# Shaping a minibinder against an RHS repeat-associated core domain protein

The target is an RHS repeat-associated core domain protein from Gammaproteobacteria, and the sequence used here may be a single domain of it.

Target sequence: MASSAANATHITYQGIDSKTGKPYIGYASMQGNKTGAEVLKYRYGGDYSRFAGGAPEVLYTGHGQAGKDTARGLEQLRFEQLGKLEGTANKQNPVGVGNARNKEYIAAADSHLEKQSLSKSTSGPLCNCKPTK

The site of interest spans strands, helices and loops. We approach it with a helical minibinder of 72 residues.

Starting design: DLYVALERHLDVVREAAREYRRRNPDNSSVAHLLEALERSDGDPDFYEGMFSDLADDDPALFEVIRAAVLRQ

A model of the two together, with the target as the first chain:
Amino acid sequence: MASSAANATHITYQGIDSKTGKPYIGYASMQGNKTGAEVLKYRYGGDYSRFAGGAPEVLYTGHGQAGKDTARGLEQLRFEQLGKLEGTANKQNPVGVGNARNKEYIAAADSHLEKQSLSKSTSGPLCNCKPTK
Amino acid sequence: DLYVALERHLDVVREAAREYRRRNPDNSSVAHLLEALERSDGDPDFYEGMFSDLADDDPALFEVIRAAVLRQ
């Protein structure tokens, strides 16, 4: 039974590698419509000993091919933000420029981050603050 | 879990990929797979993205690899 991005939940996650103390950025997937925690548990079987402090943090959860593209792109962008190979516990570029899907993945992640930024901007002016006592 | 099984049997994956390359010497997916397997093996969690990309890019090759691992 082949895996399919169209019918899967995809995540980007980050933890602290217990051996090096450096951040590790990763990607995982699971068939079906799942939560980020369920995808992590499927990937690691509940054994998070690789990571200091338990389960790594889920940075993004998405579904289908668009979800995969976004999750893989965010993995690479976050890897770069963390200082690439020197700043992370990662041993290889997650999605290097030699990867045929690099541009598609990066474009999807950039689009997601821009939408996320616009959503925060829309929410910000409408303060849900309670009136001053 | 399929990707965990693949990662626990990377020697089986490598052997199956080498045999596939002998029969399909111009296949770029198998060349890229073998190159990735020759990189550092200190990060077993790297391979899920690679195998997921392979499943999308060359399903026939992916099925050959999957079948070889599942026979273990």

Every structure and binding outcome below comes from computation rather than experiment. Each mutant is built on and compared with the best design so far, called the template. The first template is the starting design, which the model cannot place on the target with confidence.

## The binder's loops and first helix

G42Y puts an aromatic ring in a binder loop, where Gly42 has no reliable contacts to describe. The predicted call is that it does essentially nothing to binding. The mutant has no settled position either, so the template stays.

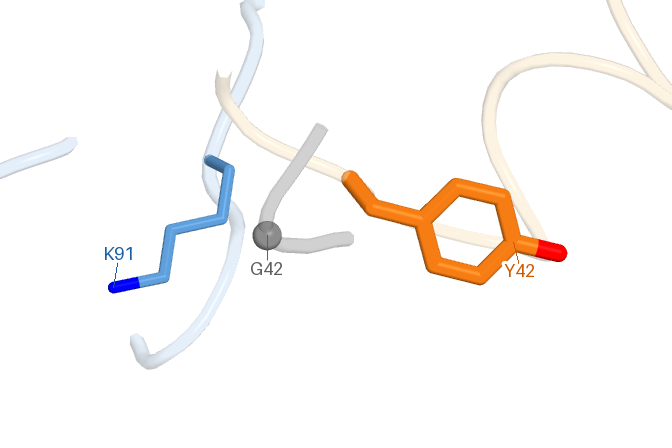
G42Y near target Lys91, with the old side chain gray, the new one orange and target residues blue, as in all the close-ups. Here and below, any dashes link polar atoms that lie close in one sampled model; the description keeps to bonds found in a majority of the models.

V4R replaces Val4 in the binder's first helix, also without a known partner. It is likely an improvement, and becomes the template. The complex now has a defined pose, with binder Arg4 packed against target Arg43. Both are positive, but arginines can stack their flat ends or lie alongside each other, and that packing may outweigh the repulsion.

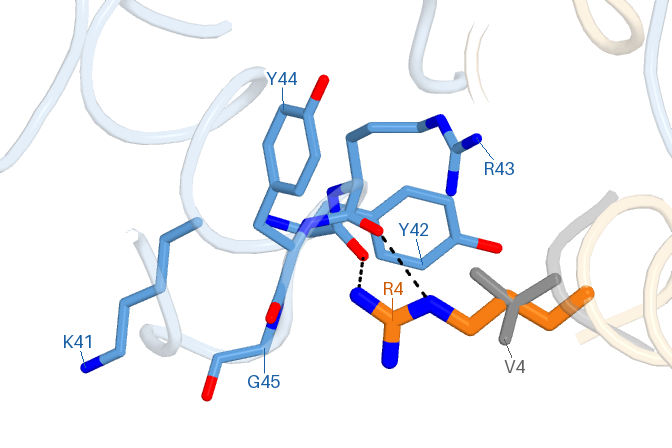
V4R beside target Lys41, Tyr42, Arg43, Tyr44 and Gly45.

D1F changes the binder's first residue, Asp1, which rests against target Tyr42. In this model, the mutant appears no better or worse at binding, and it is set aside. Phe1 hydrogen-bonds to Tyr42 through its backbone, while binder Arg39 loses touch with target Gln92. A backbone bond needs no particular side chain, which may be why the ring adds nothing.

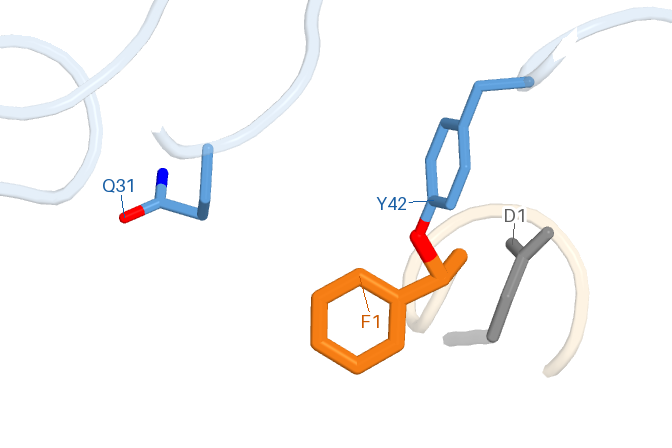
D1F with target Gln31 and Tyr42.

## Helix 4 and the surrounding contacts

The next mutant combines R4K, R39V and E48P. Binder Arg4 and Arg39 pack against target Arg43 and Gln92, respectively. Glu48, in the binder's fourth helix, touches target Ala28, hydrogen-bonds to Ser29 and forms a salt bridge with Arg43. The combination seems to hurt predicted binding badly, and the template stays. The model can no longer place the binder. Proline is a natural suspect, since it removes the carboxylate and can distort a helix, but the three effects cannot be separated.

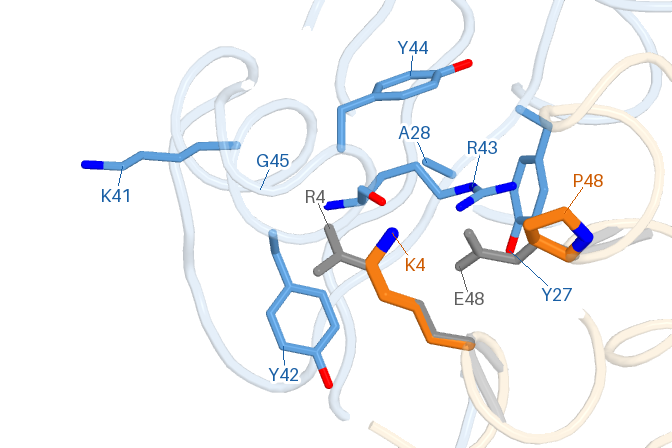
E48P and R4K laid onto the template's pose, near target Tyr27, Ala28 and Lys41 through Gly45.

L2S, D53V and D57V also come together. Binder Leu2 has no consistent partner. Binder Asp53 forms salt bridges with target Lys68 and Arg72 and hydrogen bonds with Asn99 and Tyr105, while binder Asp57 pairs with Arg101. The prediction is sharply reduced binding, so the mutant is dropped. Again no reliable pose emerges. Valines probably leave this basic patch without charge partners, though no single mutation can be blamed.

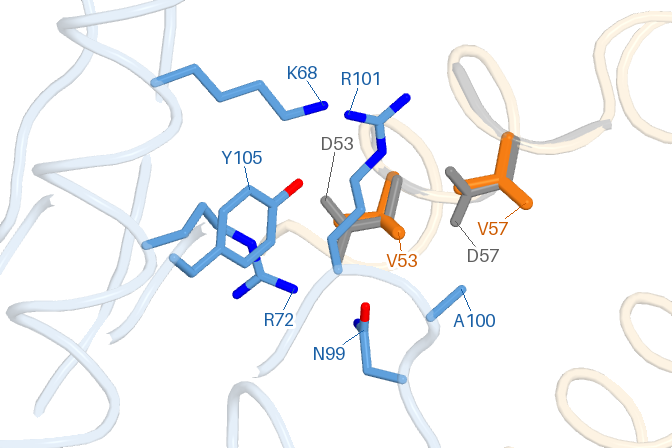
D53V and D57V laid onto the template's pose, with target Lys68, Arg72, Asn99, Ala100, Arg101 and Tyr105.

F46E acts near the start of helix 4, where binder Phe46 leans on target Gln92 and bonds through its backbone to Tyr24. This is likely a large improvement, and it becomes the template. Glu46 keeps the backbone bond, packs against target Tyr24, Asn90 and Lys91, and hydrogen-bonds to the backbone of Lys91 and Gln92. Nearby, binder Asp45 gains a backbone bond, while Ala36 and Pro44 lose theirs. The target loop seems to offer backbone NH groups that a carboxylate can satisfy and a phenyl ring cannot.

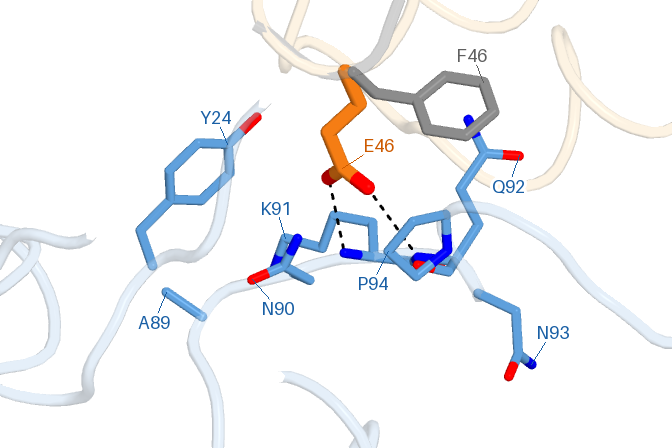
F46E against target Tyr24 and the loop from Ala89 to Pro94.

D53N swaps an acid for its neutral amide at the binder position that engages target Lys68, Arg72, Asn99 and Tyr105. The modelled binder appears much worse at binding, and Asp53 is kept. Asn53 only grazes its surroundings, and binder Asp57 loses its salt bridge with target Arg101. Because the two side chains are so similar in shape, the missing charge is the likely cause.

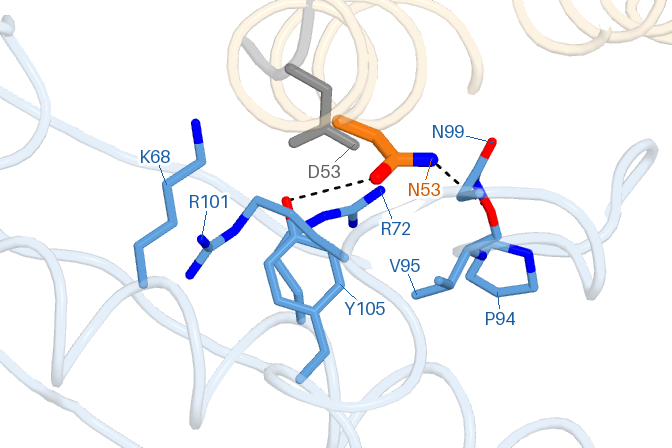
D53N among target Lys68, Arg72, Pro94, Val95, Asn99, Arg101 and Tyr105.

G49N adds a side chain where binder Gly49 lies in faint contact with target Tyr27 and Arg72. It seems to hurt predicted binding severely, and is not carried forward. The mutant has no dependable pose. Asparagine may be hard to accommodate in this particular template, but the contacts do not show why.

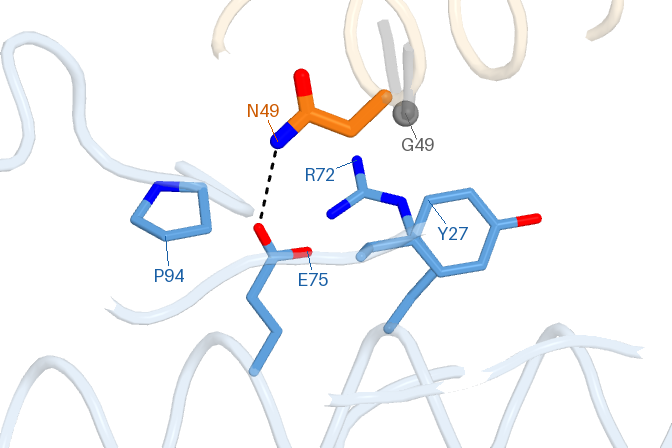
G49N with target Tyr27, Arg72, Glu75 and Pro94.

## Around target Arg43, Lys91 and Arg72

R4Q, E7R and D57T alter three charged binder residues. Arg4 packs against target Arg43, Glu7 forms a salt bridge with that same arginine, and Asp57 pairs with target Arg101. The predicted call is a large loss of binding, leaving the template unchanged. Gln4 and Arg7 hydrogen-bond to the backbone of target Tyr42 and Arg43, respectively, and Thr57 packs against Ala100 and Arg101. However, both salt bridges are gone, and Arg7 brings positive charge close to Arg43. That reversal plausibly contributes, although it is not tested alone.

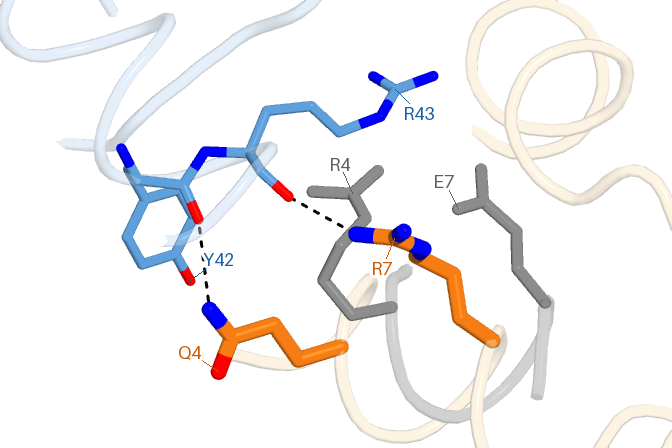
R4Q and E7R beside target Tyr42 and Arg43.

E46K reverses the charge of binder Glu46, which packs near target Tyr24 and bonds to the backbone of Lys91 and Gln92. It is likely a major setback, so glutamate stays. The binder no longer finds a clear position. Lysine cannot accept hydrogen bonds from backbone NH groups and may repel Lys91. Together with the phenylalanine result, this suggests that the spot calls for an acceptor.

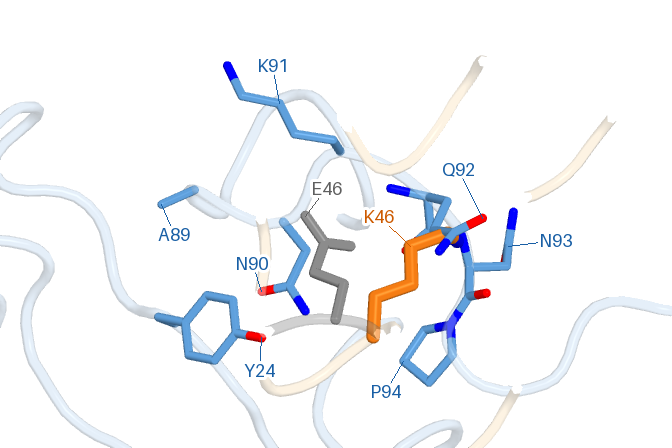
E46K laid onto the template's pose, beside target Tyr24 and Ala89 through Pro94.

D53N is next paired with A55E. Binder Asp53 holds its salt bridges with target Lys68 and Arg72, whereas Ala55 has no regular contact. In this model, the pair appears to leave the binder worse at binding, and neither is adopted. Asn53 hydrogen-bonds to target Arg72, Asn99 and the backbone of Pro94, while Glu55 merely brushes Lys68. The loss is milder than with D53N alone, so Glu55 may compensate in part, but neutral hydrogen bonds do not seem to replace the salt bridges.

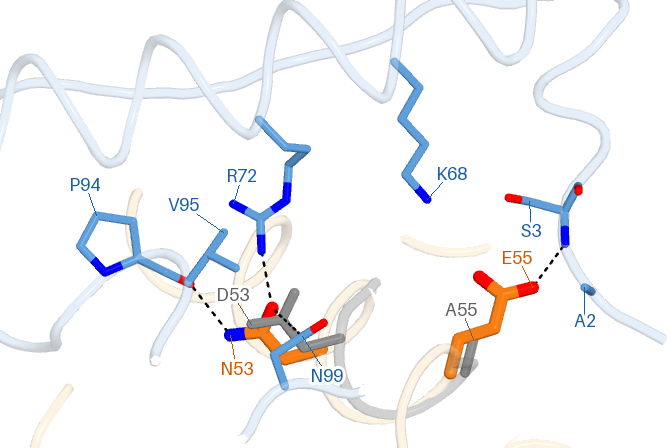
D53N and A55E, with the template laid onto the mutant's pose, near target Ala2, Ser3, Lys68, Arg72, Pro94, Val95 and Asn99.

D45A and D57S remove two acids from helix 4. Binder Asp45 forms salt bridges with target Arg43 and Arg50, hydrogen-bonds to Tyr44, and bonds through its backbone to Tyr24 and Arg43. Binder Asp57 pairs with target Arg101. The double mutant seems to help predicted binding and becomes the template. Ala45 packs against Tyr24 and keeps the backbone bond to it, while Ser57 rests on Arg101. Binder Glu46 gains a side-chain hydrogen bond to Tyr24, though Glu7 loses its salt bridge with Arg43.

A smaller residue may let Glu46 settle better, but the contacts do not fully explain the gain, and neither mutation can claim it alone. A salt bridge in a model is not necessarily worth keeping.

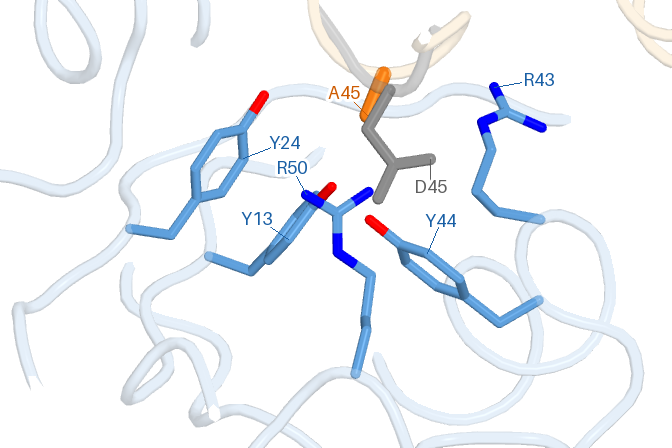
D45A with target Tyr13, Tyr24, Arg43, Tyr44 and Arg50.

## Helices 3 and 4 at the target's loops

D53N is now made on this template, where binder Asp53 pairs with target Arg72 and hydrogen-bonds to Asn99 and Tyr105. The prediction is greatly reduced binding, and the template stands. The mutant cannot be placed with confidence. Unlike the acids just removed, this one seems indispensable.

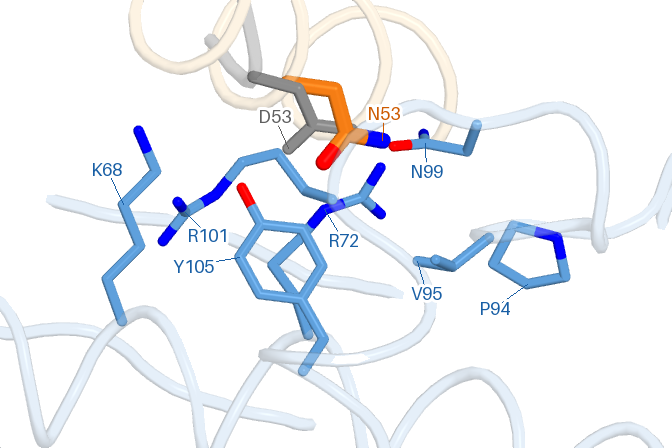
D53N laid onto the template's pose, among target Lys68, Arg72, Pro94, Val95, Asn99, Arg101 and Tyr105.

S40A removes a hydroxyl from the binder's third helix, where Ser40 hydrogen-bonds to target Gln92. It is likely an improvement, and is carried forward. Ala40 makes only light contact with target Lys91 and Gln92. Elsewhere, binder Glu7 regains its salt bridge with Arg43, and Glu48 packs against Tyr27 and Ala28 again. Alanine favors helices, and giving up a local bond may let the whole binder sit better.

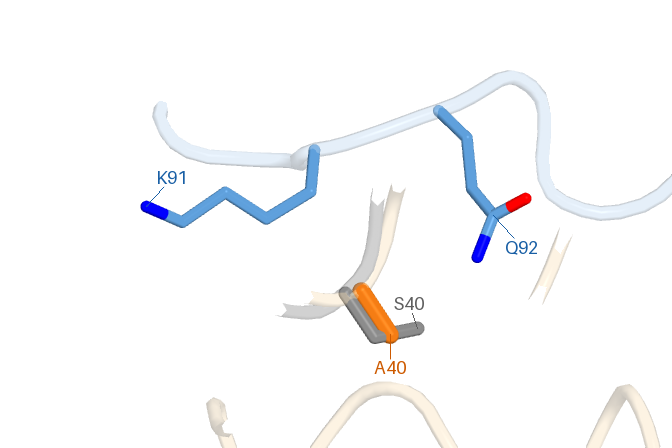
S40A beside target Lys91 and Gln92.

With Ala40 in place, D53N again alters the binder aspartate that contacts target Arg72, Asn99 and Tyr105. The modelled mutant appears far worse at binding and is discarded. Asn53 retains only the bond to Asn99, and binder Asp56 loses its links to target Gln65 and Arg101. The charge at position 53 may therefore also hold neighboring contacts in place.

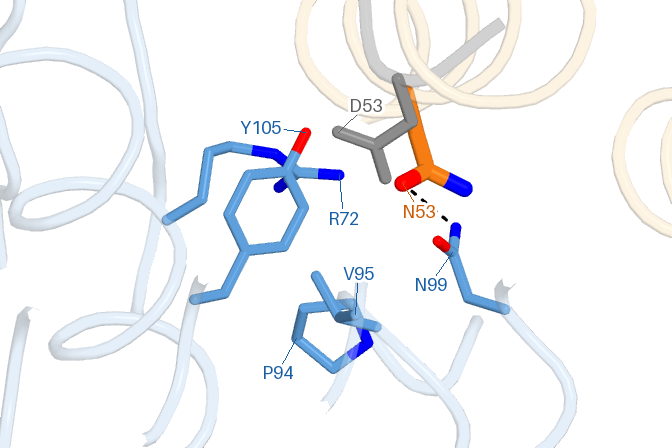
D53N with target Arg72, Pro94, Val95, Asn99 and Tyr105.

G49N, M50A and A55E all lie in helix 4. Binder Gly49 grazes target Tyr27 and Arg72, Met50 grazes Arg72 and Gln92, and Ala55 has no lasting partner. Together they seem to help predicted binding, and the mutant becomes the template. Asn49 hydrogen-bonds to target Glu75, Ala50 has no stable target contact, and Glu55 hydrogen-bonds to both the side chain and backbone of target Ser4. Binder Ser52 gains contacts with Tyr27 and Lys68, while Asp53 lets go of Tyr105.

G49N alone was strongly disfavored on an earlier template, so its effect appears to depend on context. Trimming Met50 may make room for it, but the template has changed too, and the credit cannot be divided.

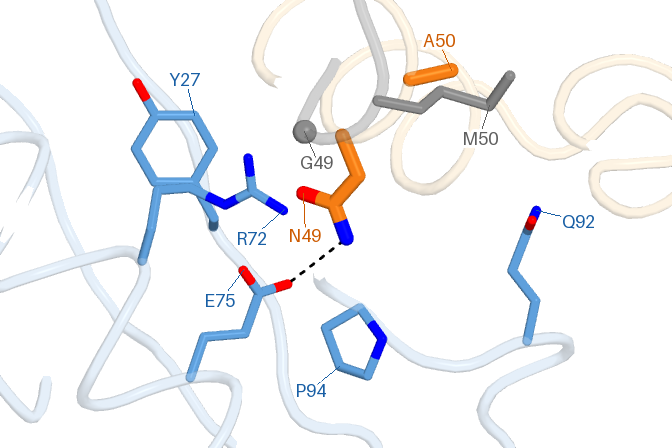
G49N and M50A with target Tyr27, Arg72, Glu75, Gln92 and Pro94.

## The whole interface

This last mutant is the best design overall. It carries V4R, S40A, D45A, F46E, G49N, M50A, A55E and D57S, has a confidently modelled interface, and is predicted to bind far better than the starting design.

Final design: DLYRALERHLDVVREAAREYRRRNPDNSSVAHLLEALERADGDPAEYENAFSDLEDSDPALFEVIRAAVLRQ

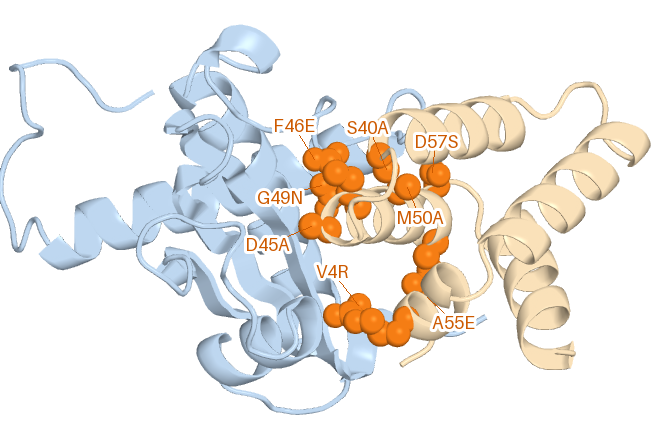
The final complex, with the target pale blue, the binder pale orange and side chains that differ from the start shown as orange spheres.

The predictions favor a binder whose fourth helix carries the interface with precisely placed acids. Binder Glu46 supplies an acceptor for target Tyr24 and the Lys91–Gln92 loop, and Asp53 supplies a negative charge for target Arg72. Binder Glu48 and Glu7 both pair with target Arg43, though neither was mutated alone. Arginine is preferred to valine at binder position 4, where it packs against target Tyr42 and Arg43.

Around these anchors, the models favor alanine at binder position 40 and, in combination, small residues at 45, 50 and 57. Asn49 and Glu55 reach target Glu75 and Ser4, but are supported only as a set with Ala50.

The clearest things the predictions advise against are neutralizing Asp53, placing phenylalanine or lysine at position 46, and introducing Asn49 without its accompanying changes. Proline at 48 and arginine at 7 are also suspect, on the weaker evidence of combined mutants.